# Exploring a minibinder against a suppressor of fused domain protein

The target was a suppressor of fused domain protein from the Bacillus cereus group.

Target sequence: MLYVLEFPKNEDRPVWTYVTLGMSAEYMTNGAKGELIWLNANRNDEIIDLLAGLAHYPFIDETSFDYGDTISNADAESDFSMNVLLVSPAVIEAGESPELMEFFEEKELDLFWLLSIHQAEKEYMMEQGDGDISVLFDLWLEKEIDTETFCDPYRLSTV

Starting binder: MEVEWRDDGTVIIKFDPGETLEKLIKLAEAIFEFIAERFNKGISDESKEEMHEVIEEIIEEVEEE

The predicted pose of the binder on its target:
Amino acid sequence: MLYVLEFPKNEDRPVWTYVTLGMSAEYMTNGAKGELIWLNANRNDEIIDLLAGLAHYPFIDETSFDYGDTISNADAESDFSMNVLLVSPAVIEAGESPELMEFFEEKELDLFWLLSIHQAEKEYMMEQGDGDISVLFDLWLEKEIDTETFCDPYRLSTV
Amino acid sequence: MEVEWRDDGTVIIKFDPGETLEKLIKLAEAIFEFIAERFNKGISDESKEEMHEVIEEIIEEVEEE
Repeated sequence: MLYVLEFPKNEDRPVWTYVTLGMSAEYMTNGAKGELIWLNANRNDEIIDLLAGLAHYPFIDETSFDYGDTISNADAESDFSMNVLLVSPAVIEAGESPELMEFFEEKELDLFWLLSIHQAEKEYMMEQGDGDISVLFDLWLEKEIDTETFCDPYRLSTV
Repeated sequence: MEVEWRDDGTVIIKFDPGETLEKLIKLAEAIFEFIAERFNKGISDESKEEMHEVIEEIIEEVEEE
């Protein structure tokens, strides 16, 4: 049984939040359990369909999500301007929702943030950071990109 | 709160404005406990309706906090 939860944005959290519950019922091939989270500047029901598909993917294809992985978004999502999904630690929740992260930690569950990026940003991460996600977050911090812009699926590339 | 059951067995829960991500923790606890108690596999359509009602009650209890 898979649930997809949609939380509307508000003054304190200026993004729509989509979270899976149920993916963590089974171990992935790397021995981890987790759920997916997607932050979006706008409400979009296509995110629900995408998350539902991705929550089954490790178990259909007998694989796993790992932080730093990228997924091609090219197959179906005509409404997204960015075509790469980065599997990231839930950095925003770690700062804004520490109780949520404590809950996941106590349950030994990962929370995989699926972050839309441009192909050029993926290439920057690979070339400048040797695949280390932190080079992208350092770049975005230096450019002072706010959360709503950062989670806008139509934002321009930062590189 | 709106709840939708899809044909592929996915349950979509859309929260109202003002319902915050803090409720995710309590909701996740309630849903995980509900699933662990009743679930295994092979849930019938009638059991799905029963689960839906119980989950709505759990969600309403979470919202009252």

None of these binders was made or tested, so every structure and outcome here is computed rather than measured.

## The first helix and target F103

The E29R variant came first, and its predicted binding was stronger than the starting design's. In the binder's first helix, both side chains lay against target F103, but arginine added a salt bridge to target E106. That pairing plausibly outweighed the like charge of target K107 nearby. This variant became the template, the best design so far, on which further swaps were made.

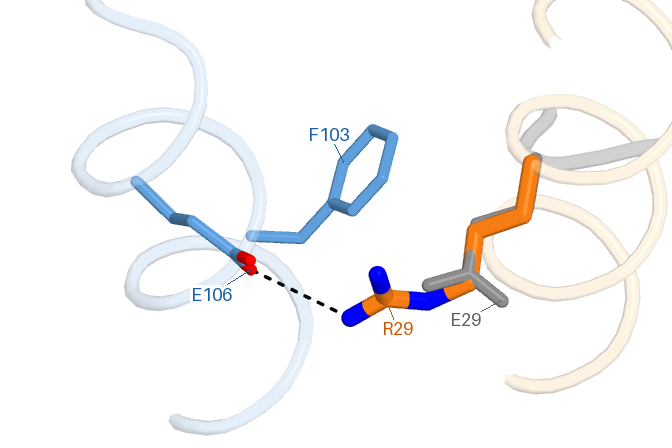
E29R beside target F103 and E106, with the old side chain gray, the new one orange and target residues blue. Here and below, any dashes link polar atoms that lie close in one sampled model; some don't hold up in repeat predictions, and the text doesn't count them.

## The second strand, its loop and the first helix

I'd call I13L with L27E a loser for predicted binding, relative to the template. On the binder's second strand, L13 kept the backbone hydrogen bonds to target V4 and E6, still touched target L5 and added Y3. In the first helix, E27 lost leucine's contact with target L5, and the binder shifted. A charge may have been unwelcome near that nonpolar residue, but neither swap was tried alone.

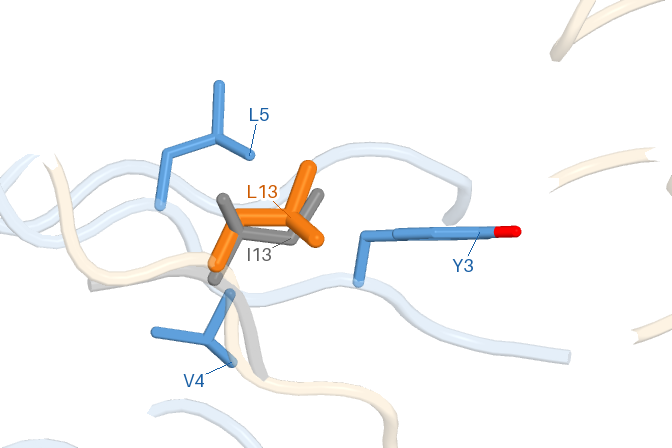
I13L beside target Y3, V4 and L5.

The F15Y variant's modelled affinity probably sank below the template's. This binder loop residue kept its backbone bond to target E6 and its contact with F7, but lost target L5. Perhaps the added hydroxyl was hard to accommodate among nonpolar neighbors.

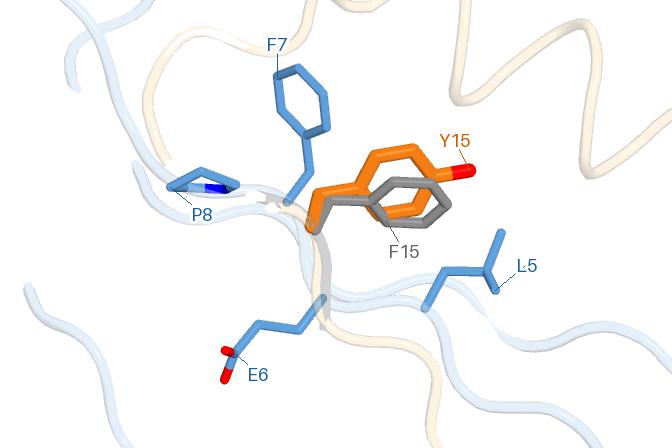
F15Y with target L5, E6, F7 and P8.

Next came I13W, P17I and I25F together, and predicted binding was weaker than the template's. Binder W13 kept the strand pairing and reached target Y3, while loop position 17 still only grazed target P8. Binder F25 traded target E99 for V19, keeping L100. Elsewhere, binder R29 lost its salt bridge, so the extra bulk may have disturbed how the helix sat.

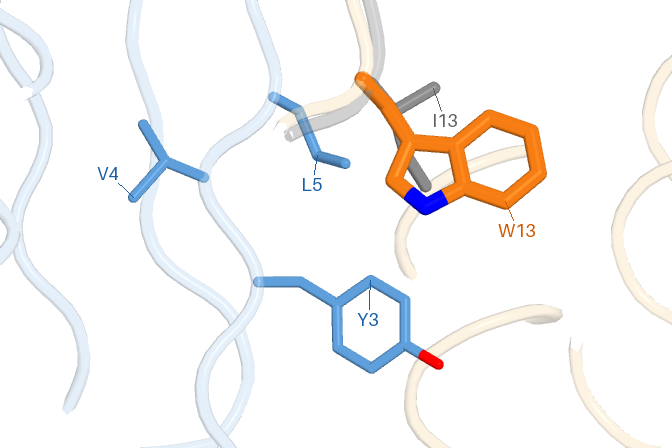
I13W near target Y3, V4 and L5.

I'd count F15Y, L21Q and L24Q as a loss for predicted binding. Binder Y15 again lost target L5. In the first helix, binder L21 had touched target F7 and R13, and binder L24 had touched target L5, F7, V19 and L100. The glutamines only skimmed the surface. Losing that nonpolar cover probably hurt, though F15Y was already unfavorable alone.

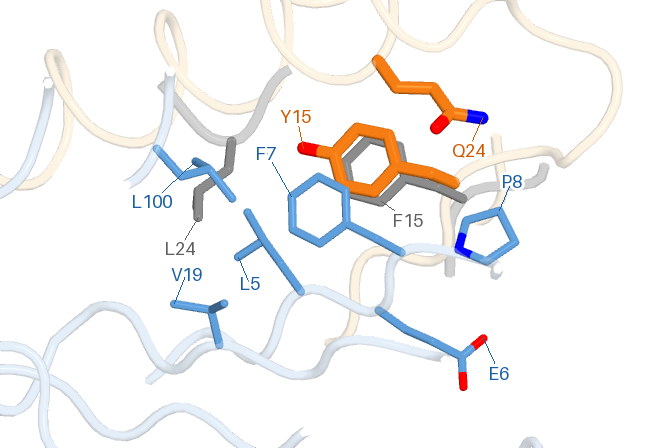
F15Y and L24Q among target L5, F7, V19 and L100.

With F15A, computed affinity probably stayed level, and the template was kept. Alanine preserved the backbone bond to target E6 and the contact with F7, while giving up target L5. Losing L5 therefore could not, by itself, explain the tyrosine result. I inferred that the backbone mattered more here than the ring.

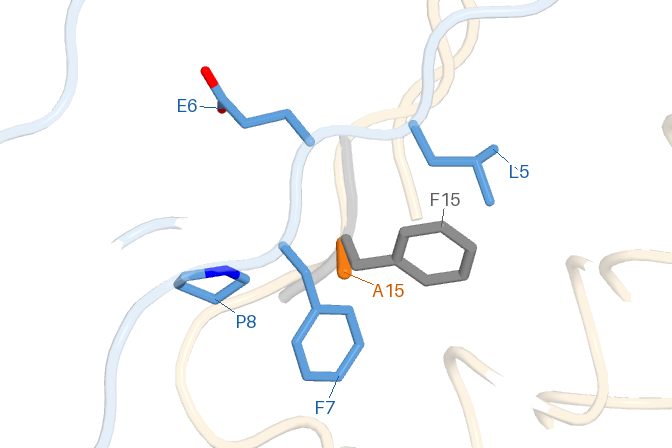
F15A beside target L5, E6 and F7.

For V11W with I25Y, predicted binding was weaker than the template's. On the strand, binder V11 had paired with the backbone of target L2 and V4 and touched M1 and Y3, while binder I25 had rested on target E99 and L100. The variant could not be placed reliably, so crowding by the larger rings remained a guess.

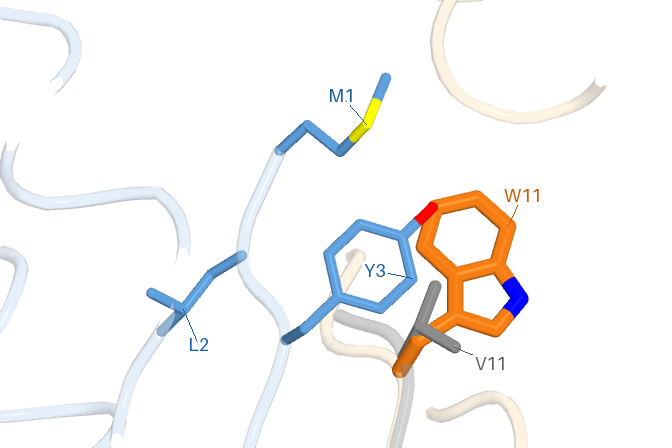
V11W with target M1, L2 and Y3.

I'd call R29L a loser against the template for modelled binding. Leucine still lay on target F103 but could not form the salt bridge to E106, and binder L21, A28 and I31 lost contacts too. Nonpolar contact at position 29 was apparently no substitute for a charge pair.

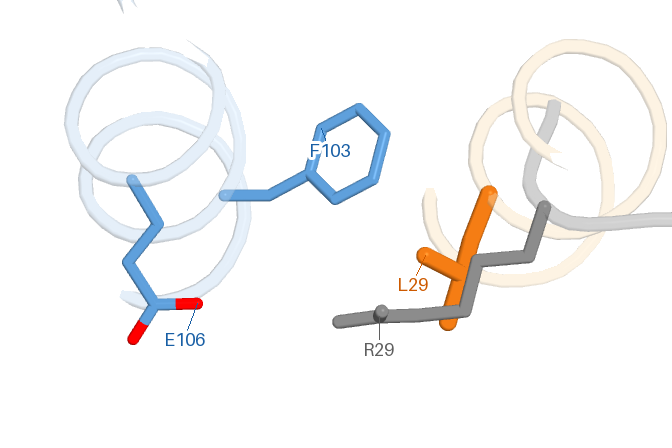
R29L beside target F103 and E106.

The F15P variant's predicted affinity fell far below the template's. No dependable arrangement of the complex emerged. Phenylalanine had touched target L5 and F7 and bonded to the backbone of E6. Proline lacks an amide hydrogen and restricts the backbone, so, with alanine tolerated here, disrupted strand pairing seemed the likely cause.

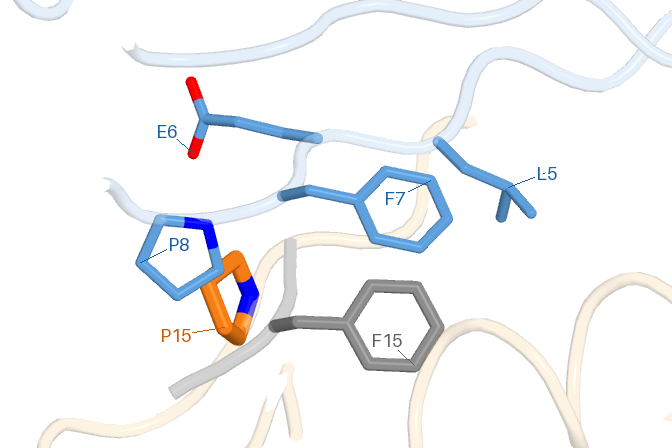
F15P near target L5, E6 and F7.

When I13V, K14I and F15M were combined, predicted binding was far weaker than the template's. This binder stretch had paired with target V4 and E6, and its K14 had formed a salt bridge to target D45, despite target R43 nearby. Isoleucine could not supply that charge, but without a trustworthy structure I could not assign blame.

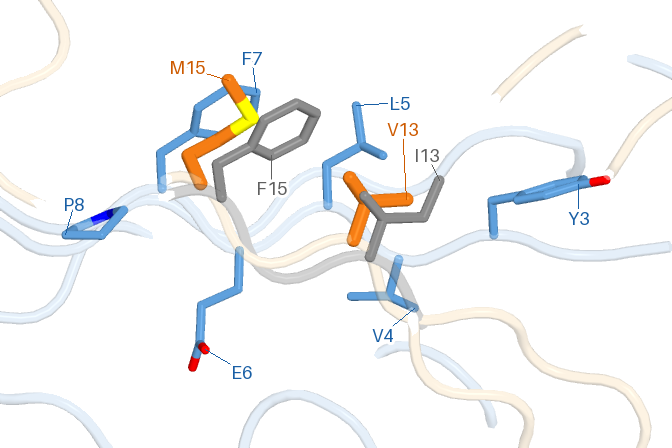
I13V and F15M along target Y3 through P8.

I'd call V11T with L27I a big winner for predicted binding, and it became the template. Binder T11 kept the backbone bonds to target L2 and V4 and the contact with Y3, but let go of M1. Binder I27 had no steady contact where leucine had met target L5, and binder E33 gained a salt bridge to target K107. Threonine, branched like valine, suits a strand, but these contacts did not explain so large a gain.

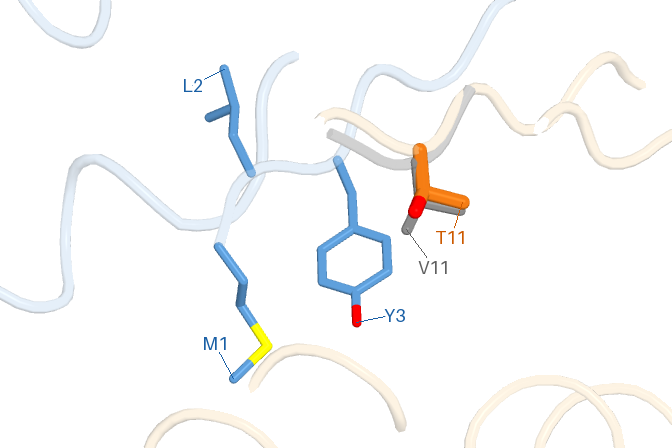
V11T beside target M1, L2 and Y3.

## The helices and the target's charged residues

With L24E, R29D and M51E, predicted affinity probably rose above the template's, and all three swaps were carried forward. Binder E24 lost target L5, kept F7 and gained a salt bridge to R13. Binder D29 stayed on target F103 and exchanged the bridge to E106 for one to K107, formerly a like charge. In the second helix, binder E51 replaced methionine's contact with target M1 by a hydrogen bond to Y3. Each acid found a partner, which plausibly helped, though none could be credited alone.

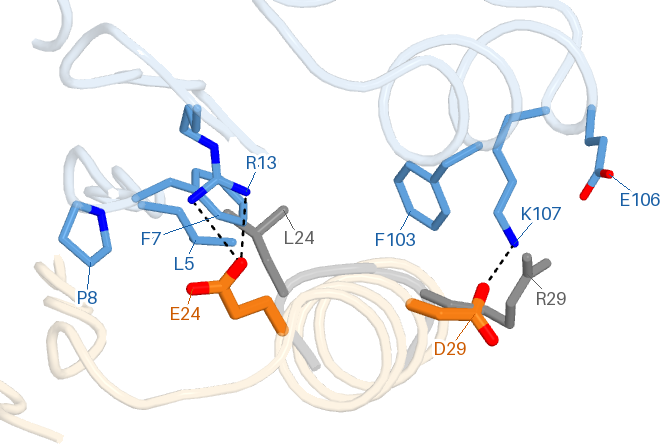
L24E and R29D with target F7, R13, F103, E106 and K107.

The I25L variant followed, with predicted binding on par with the template's, and it was not adopted. Leucine kept isoleucine's contacts with target L100 and F103 and added F7 and E99. Touching more of the target brought no evident benefit.

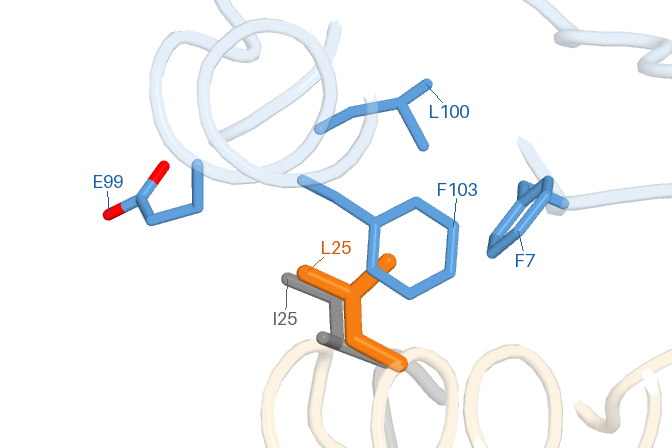
I25L among target F7, E99, L100 and F103.

I'd call R6N with F32H neutral for predicted binding, so the template stood. On the binder's first strand, N6 gave up the salt bridge to target D49. In the first helix, H32 kept target F103 and K107 but lost L109. Those lost contacts seemed dispensable, unless something offset them, such as binder T10 newly meeting target L2.

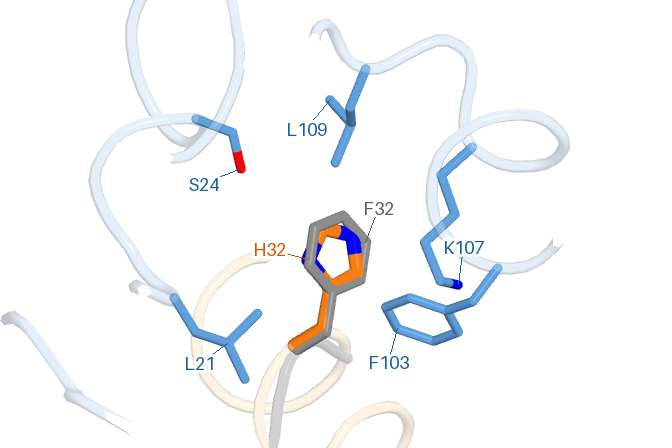
F32H near target F103, K107 and L109.

## The loop and binder position 32

With F15A and F32Y together, expected affinity probably sank below the template's. Binder A15 held only its backbone bond to target E6, and binder Y32 lost target F103 while keeping K107 and L109. The salt bridges from binder K14 and E24 also vanished. Tyrosine was a tempting suspect, but F15A had been neutral on an earlier template and might have cost more on this one.

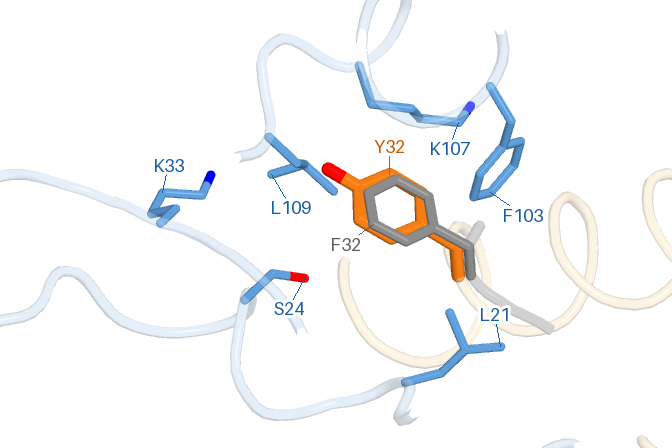
F32Y near target F103, K107 and L109.

For D16N, predicted binding was on par with the template's, and the swap was left behind. This binder loop residue only brushed target P8 before and after, so its charge seemed to matter little.

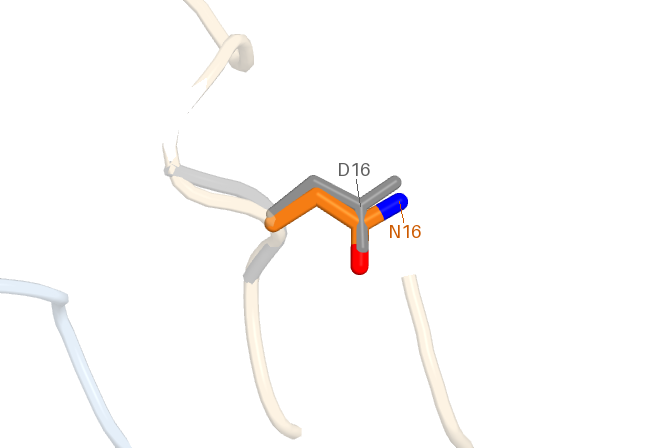
D16N, with no target residue close enough to be drawn.

## The whole interface

The best design carried V11T, L24E, L27I, E29D and M51E, and it was predicted to bind far better than the start.

Final binder: MEVEWRDDGTTIIKFDPGETLEKEIKIADAIFEFIAERFNKGISDESKEEEHEVIEEIIEEVEEE

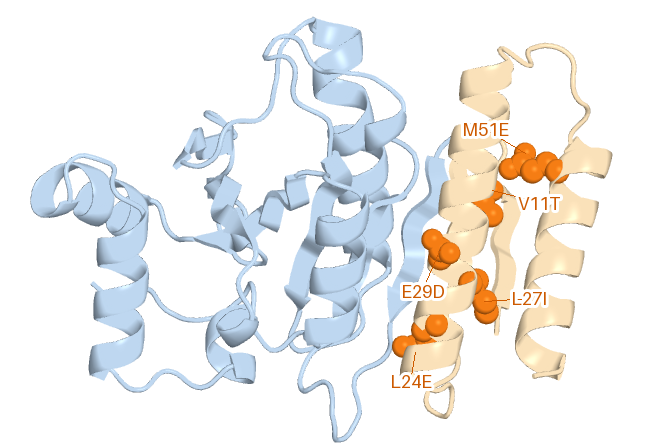
The final complex, with the target pale blue, the binder pale orange and side chains that differ from the start as orange spheres.

What did this target want? The predictions favored backbone pairing from binder positions 11, 13 and 15 to target L2, V4 and E6, with threonine, isoleucine and phenylalanine there in the best design. Nonpolar binder residues covered the neighboring surface: I25 and F32 around target F103, and I31 and I35 on target Y3 and L21.

Around that core, the predictions favored polar side chains with partners: binder K14 with target D45, binder E24 with target R13, binder D29 and E33 with target K107, and binder E51 with target Y3. They disfavored proline or tyrosine at binder position 15 and leucine in place of the paired charge at 29. Less certainly, because the swaps came in groups, they argued against large aromatics at 11, 13 and 25 and glutamines at 21 and 24.